Side-chain replacements in a minibinder against very short patch repair endonuclease

The target was bacterial very short patch repair endonuclease, with this sequence: MTDVVSSEKRSQMMSGIRSKNTGPEMIVRRELHARGFRYRLHAKELPGKPDLVFPRYRCVVMVHGCFWHGHDCHLFKLPGTRVDFWLAKINRNRQRDIEVREALQAQSWRVLEVWECDLRASKKFGYIPLVDRIENWICAEGT

The starting minibinder had this sequence: SEREALEESVRHAIEWNRDRLLNGADPDETLENARDLLEVAREDIGSEEVIRMARRLIELAEANQ

Predicted complex (target, then binder):
Amino acid sequence: MTDVVSSEKRSQMMSGIRSKNTGPEMIVRRELHARGFRYRLHAKELPGKPDLVFPRYRCVVMVHGCFWHGHDCHLFKLPGTRVDFWLAKINRNRQRDIEVREALQAQSWRVLEVWECDLRASKKFGYIPLVDRIENWICAEGT
Amino acid sequence: SEREALEESVRHAIEWNRDRLLNGADPDETLENARDLLEVAREDIGSEEVIRMARRLIELAEANQ
Repeated sequence: MTDVVSSEKRSQMMSGIRSKNTGPEMIVRRELHARGFRYRLHAKELPGKPDLVFPRYRCVVMVHGCFWHGHDCHLFKLPGTRVDFWLAKINRNRQRDIEVREALQAQSWRVLEVWECDLRASKKFGYIPLVDRIENWICAEGT
Repeated sequence: SEREALEESVRHAIEWNRDRLLNGADPDETLENARDLLEVAREDIGSEEVIRMARRLIELAEANQ
């Protein structure tokens, strides 16, 4: 199997464009790879197309935007018009999240959810604590 | 104000979806989200800047399909 880090690293070097691949999620992915983790991106064959799939550990990481999932945090504000429409949309997304988690768990995948607000806080305060937490979770035996 | 708080929330959501797309997320998901954000920008916020941001996100997602 081709080393994903080597290919991704070369692609970034070839682009030379700082802003296109420097967001919080990319920094977390790079650090995990530097620590020796190998993952597949956006696996279409799995329920919910998980953002990061770690086959060696039988686990996935889902990255959630706080607005669309109505996360109880400072990044979410409900729109003021057509409130019933937006609440229904957000509740449907939340229900889909539950269904996806259950479907993945039924296939013996462990599921970690990482929120946008955690990623943005890491931009301000440093990424090592978030990456440490993810690593510890991936390497943990069972629940 | 409530509108200003919503505007900030939507600006963050646009930036989030753009970053996700550029990091390899499904462009169809980004497109659906961007259309919703454009609707909020037009109907709840009314900021031409935010409207343009949402439209550019739509264009970016379409280019990556």

All structures and binding effects described here came from computation, and none was measured.

The first variant made the replacement H12N in the binder's first helix, and predicted affinity stayed about the same. H12 had rested against target L75 and R120 and formed a backbone hydrogen bond with R120. Asparagine kept both links to R120 but no longer reached L75. Elsewhere, binder L37 left target F67 and binder E43 lost its salt bridge to target R82. These losses carried no evident cost, and the starting design remained the baseline.

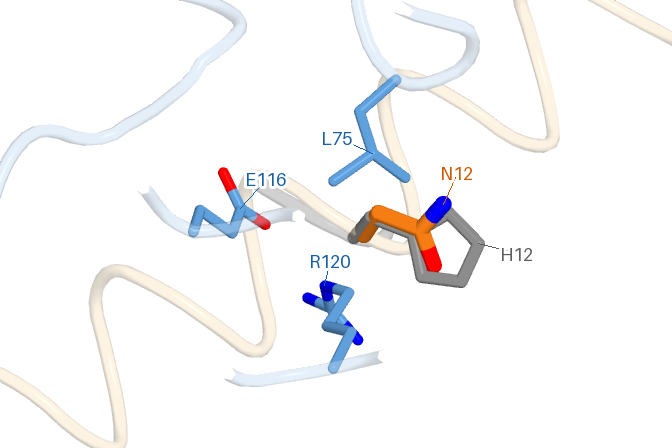
H12N is shown with target L75, E116 and R120, the old side chain in gray, the new one in orange and the target's residues in blue. These views use one predicted model apiece and draw its polar contacts as dashes; the discussion ignores those that don't recur across predictions.

Introduced into the first helix, E15D was a neutral change for predicted binding. E15 had formed a salt bridge with target R120, which the aspartate, one methylene shorter, only grazed. Keeping a negative charge near the arginine may have been enough. The replacement was not carried forward.

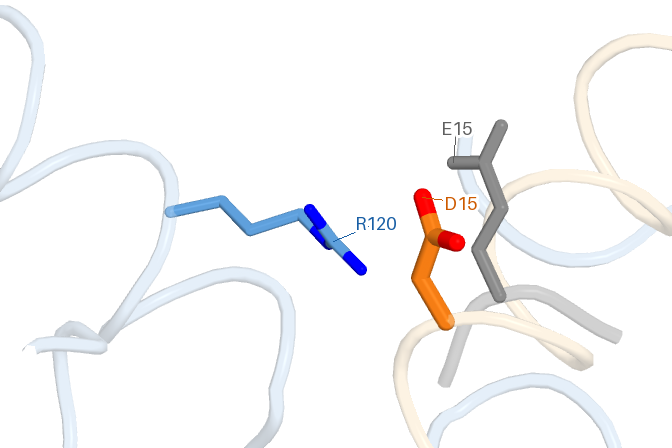
E15D is shown beside target R120.

Predicted affinity for the D26W variant was also essentially unchanged. D26, in the loop after the binder's first helix, had paired with target K49, whereas tryptophan found no lasting partner. The salt bridge therefore seemed to contribute little, and the baseline stayed as it was.

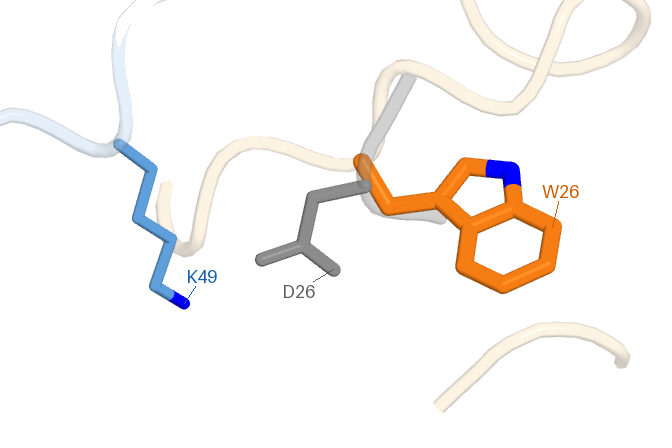
D26W is shown beside target K49.

When N23L was applied at the end of the first helix, modelled binding held at about the same level. Leucine preserved the asparagine's contact with target M26 and its backbone hydrogen bond to target R29, and also touched target E25. The binder shifted, however, separating its L6 from target K77 and its S9 and H12 from target L75. A gain at one end of the helix may have offset losses at the other. N23 was retained.

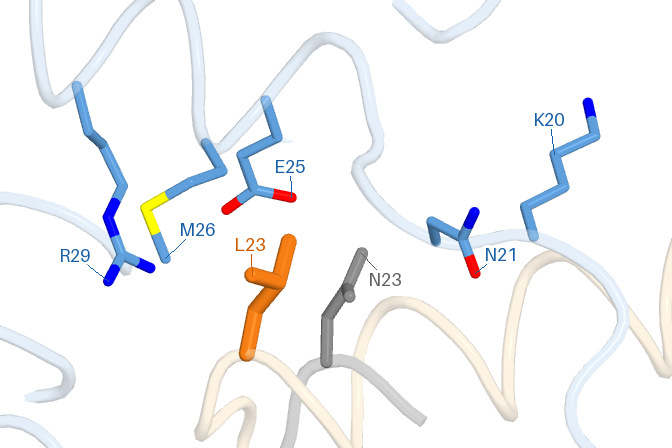
N23L is shown among target K20, N21, E25, M26 and R29.

A13P, in the middle of the first helix, was a large improvement for predicted binding. Alanine had touched only target F67, while proline lay against both F67 and W68. The neighbouring contacts rearranged as well: binder S9 and V10 met target P79 and binder H12 gained a hydrogen bond to target E116, while binder A5 and L6 left target K77 and S9 lost its hydrogen bond to the backbone of target L75. Proline usually strains a helix, but its ring can pack well on aromatic side chains, and that fit or the accompanying rearrangement plausibly outweighed the strain. This variant became the baseline.

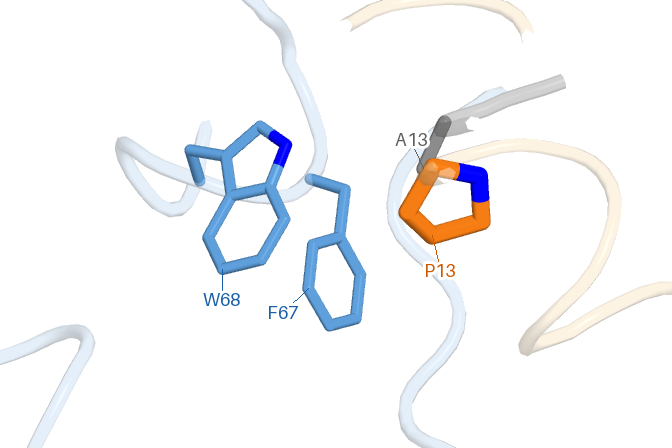
A13P is shown with target F67 and W68.

Predicted affinity for the variant combining S9R and H12F, both in the first helix, fell sharply. Position 9 traded target P79 for K77, and binder V10 also lost P79. Phenylalanine gave up the histidine's hydrogen bonds to target E116 and R120 and sat against G65 and E116. A long, positive arginine beside a target lysine may have been unfavourable, but the two replacements were not separated, and both were discarded.

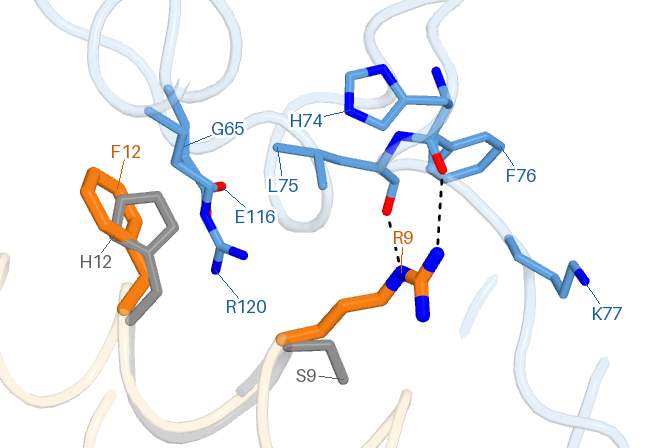
S9R and H12F are shown with the old binder laid onto the new pose, near target residues including G65, K77, E116 and R120.

When H12F was applied together with N17T, also in the first helix, predicted binding strengthened. This time F12 lay against target L75 and R120, whose aliphatic portions suit an aromatic ring, and T17 formed a hydrogen bond to target W68 where asparagine had simply touched it. In the shifted pose, binder E15 paired with target R120, binder L37 met target F67 and binder S9 moved to target K77. The contacts of binder S9 and V10 with target P79, and of binder R20 with target V63, disappeared. Neither replacement could be credited alone, though F12 was evidently acceptable in the right company. Both joined A13P in the baseline.

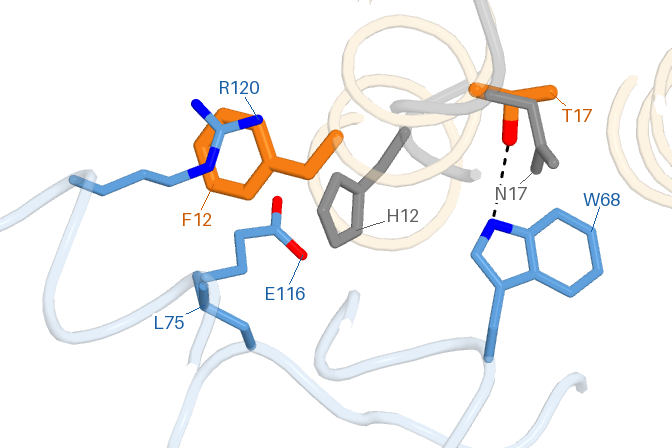
H12F and N17T are shown with target W68, L75, E116 and R120.

Introduced into this baseline, E15K was a setback for predicted binding. The salt bridge to target R120 vanished, and lysine made no stable contact in its place. The binder moved, gaining a few contacts but losing those from its S9, L37 and V40 to target K77, F67 and P79, respectively. Since aspartate had been tolerated earlier with little contact, the likelier problem was a positive charge near R120, more than the missing bridge itself. E15 was kept.

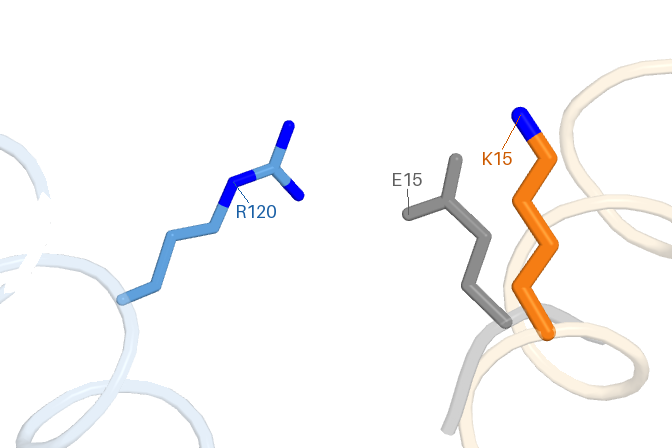
E15K is shown beside target R120.

Predicted affinity for the N33F variant, altered in the second helix, dropped steeply. N33 had touched target W68 and formed a hydrogen bond with target K89, and phenylalanine kept only the W68 contact. The pose changed, and binder F12 came away from target L75 and R120. The ring may have been too bulky to fit here without displacing the binder, and it was not adopted.

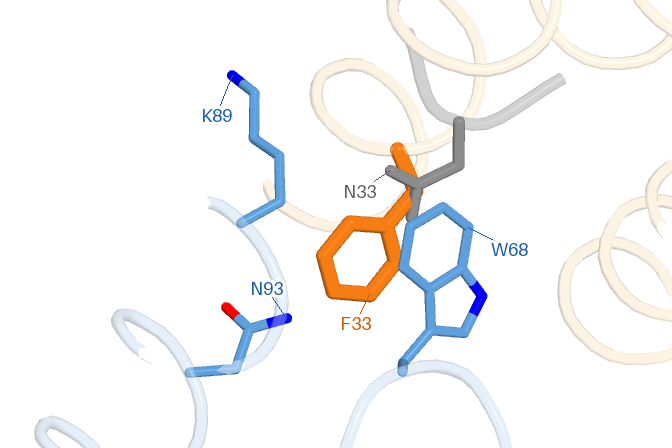
N33F is shown with target W68, K89 and N93.

When F12L was applied, modelled binding weakened. Where phenylalanine had covered target L75 and R120, leucine only brushed R120. Binder E15 lost its salt bridge to that arginine and binder L37 lost target F67, although binder R20 gained contacts with target V63. Asparagine had been tolerated at position 12 in the starting design, so the ring's reach seemed to matter specifically in this later arrangement. F12 stayed.

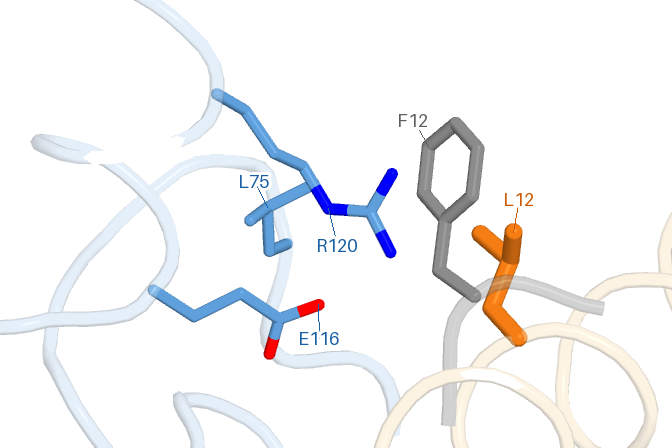
F12L is shown with target L75, E116 and R120.

Introduced together, L22G in the first helix and D36K in the second were a large setback for predicted binding. Position 22 had no stable target contact before or after in this comparison. K36 still lay against target F85 and W86, but it lost the aspartate's salt bridge to target K89 and brought a positive charge close to target R82. Binder L37 also left target F67. Repulsion was a plausible cause, though glycine could also have loosened the helix. Neither replacement was kept.

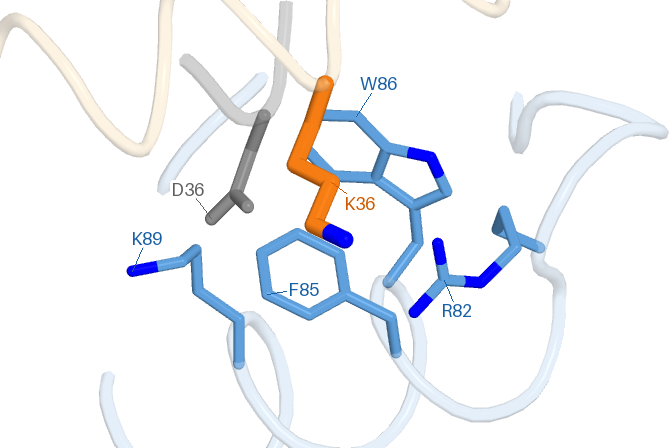
D36K is shown among target R82, F85, W86 and K89.

Predicted affinity for the N33D variant stayed about level. Aspartate, nearly the same size as asparagine, maintained contact with target W68 and turned the hydrogen bond to target K89 into a salt bridge. Set beside N33F, this suggested that a small polar side chain mattered more here than charge. The baseline kept N33.

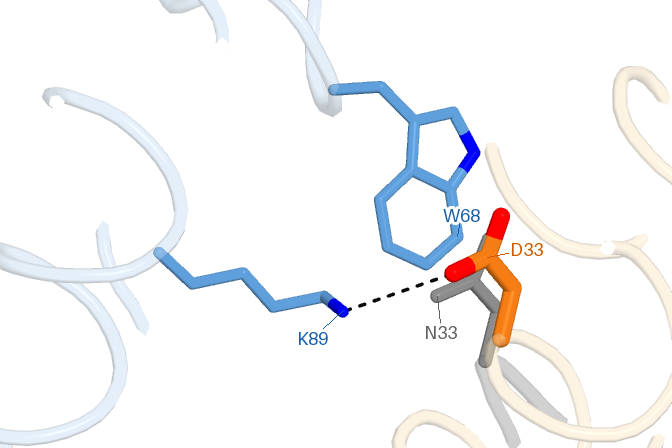
N33D is shown with target W68 and K89.

When R20D in the first helix and E29A in the second were applied, computed binding was largely unchanged. R20 had formed salt bridges with target E25 and D51, and aspartate made no lasting contact. Position 29 had no steady partner in either form, and binder L6 gained a contact with target K77. The contacts did not explain why losing two salt bridges cost so little. The baseline was left alone.

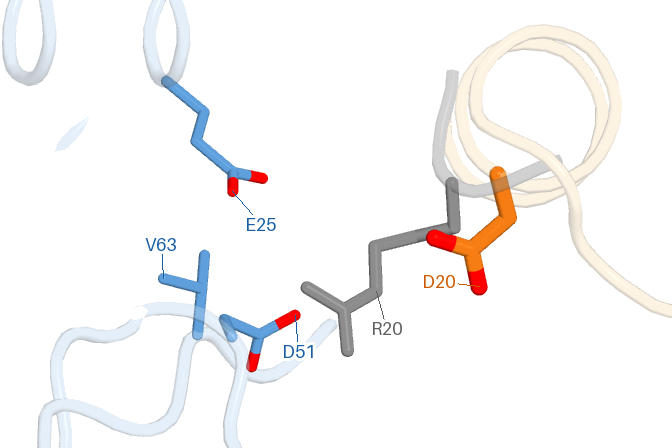
R20D is shown with target E25, D51 and V63.

Introduced on its own, D36L was an improvement for predicted binding. Leucine kept the contacts with target F85 and W86 and packed against K89 in place of the salt bridge, while binder N33 lost its hydrogen bond to that lysine. Two aromatic rings and a lysine's hydrocarbon stem make a largely nonpolar site, which probably suited leucine better than a charged group of either sign. D36L entered the baseline.

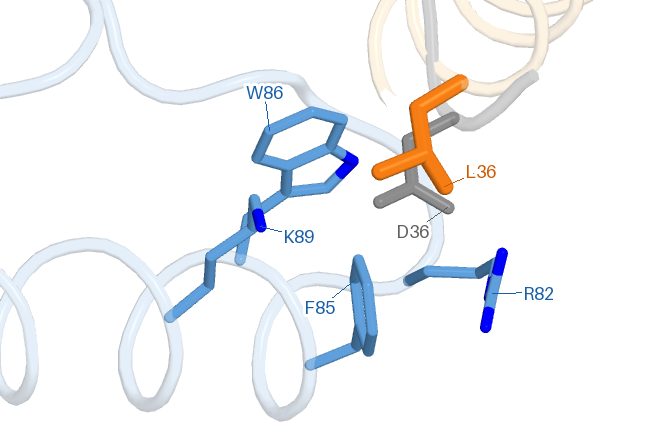
D36L is shown among target R82, F85, W86 and K89.

Predicted affinity for the variant with D19G and L22R, late in the first helix, stayed about the same. D19 had only grazed target G23 and P24, and in this baseline L22 touched target K20. Neither new residue held a contact, which suggested that this edge of the interface contributed little. The pair was not carried forward.

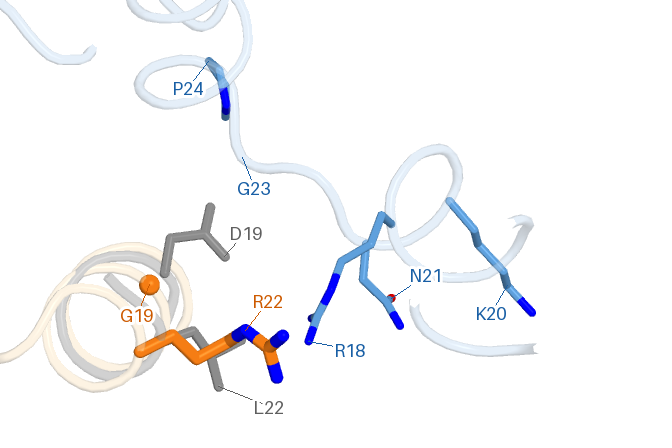
L22R and D19G are shown with target R18, K20, N21, G23 and P24.

When D19I and N33F were applied together, predicted binding weakened greatly. I19 scarcely reached target G23, while F33 added target F67 to the existing W68 contact. The binder shifted so that its E29 met W68, but its T17 and L37 lost their contacts with that tryptophan and its E15 lost target R120. The earlier result for N33F alone made phenylalanine the likelier cause, and neither replacement was kept.

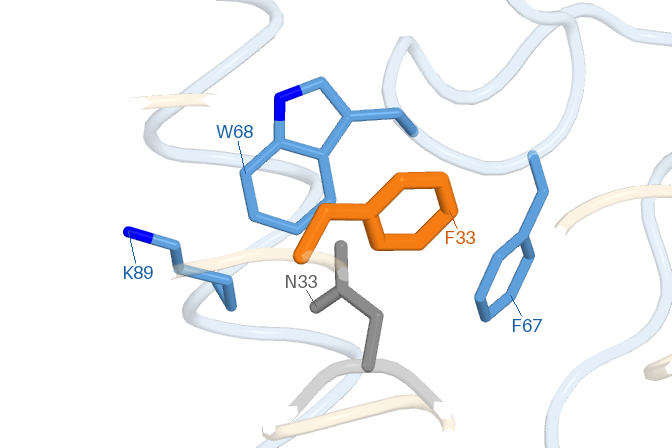
N33F is shown with target F67, W68 and K89.

The best design carried A13P, H12F, N17T and D36L. It was predicted to bind far better than the start, with a confidently modelled interface, and had this sequence: SEREALEESVRFPIEWTRDRLLNGADPDETLENARLLLEVAREDIGSEEVIRMARRLIELAEANQ

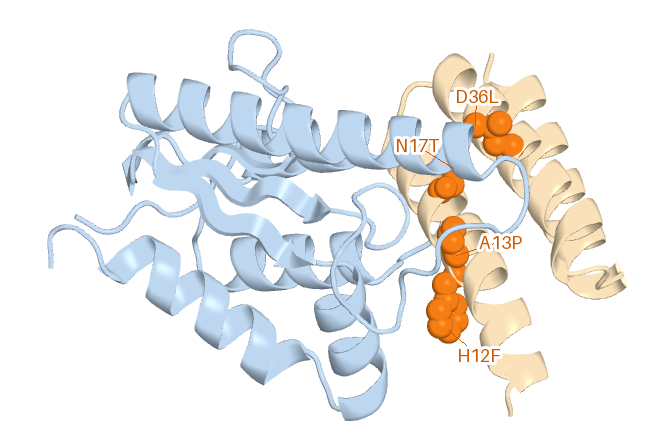
The whole final complex is shown with the target in pale blue, the binder in pale orange and the side chains that differ from the start as orange spheres.

Overall, the predictions favored a binder that covered the target's aromatic residues with compact side chains: proline at 13 against target F67, leucine at 36 against target F85 and W86, and threonine at 17 hydrogen bonded to target W68. The threonine was tested only with phenylalanine at 12, which lay on target L75 and R120 and outperformed leucine. Several unvaried binder residues also carried the modelled interface. W16 sat against target V63, H64, G65, E116 and L119, L37 against F67 and W68, and V40 against P79 and W86, while the acidic E39 and D44 engaged target R82 and the G80–T81 loop, respectively.

The predictions also favored an acidic residue at binder position 15 and a small polar one at 33, while positions 19, 20, 22, 23, 26 and 29 each tolerated at least one replacement. They argued against lysine at 15 near target R120 and a bulky ring at 33, and, on the weaker evidence of paired replacements, against positive charge at 9 near target K77 or at 36 near target R82.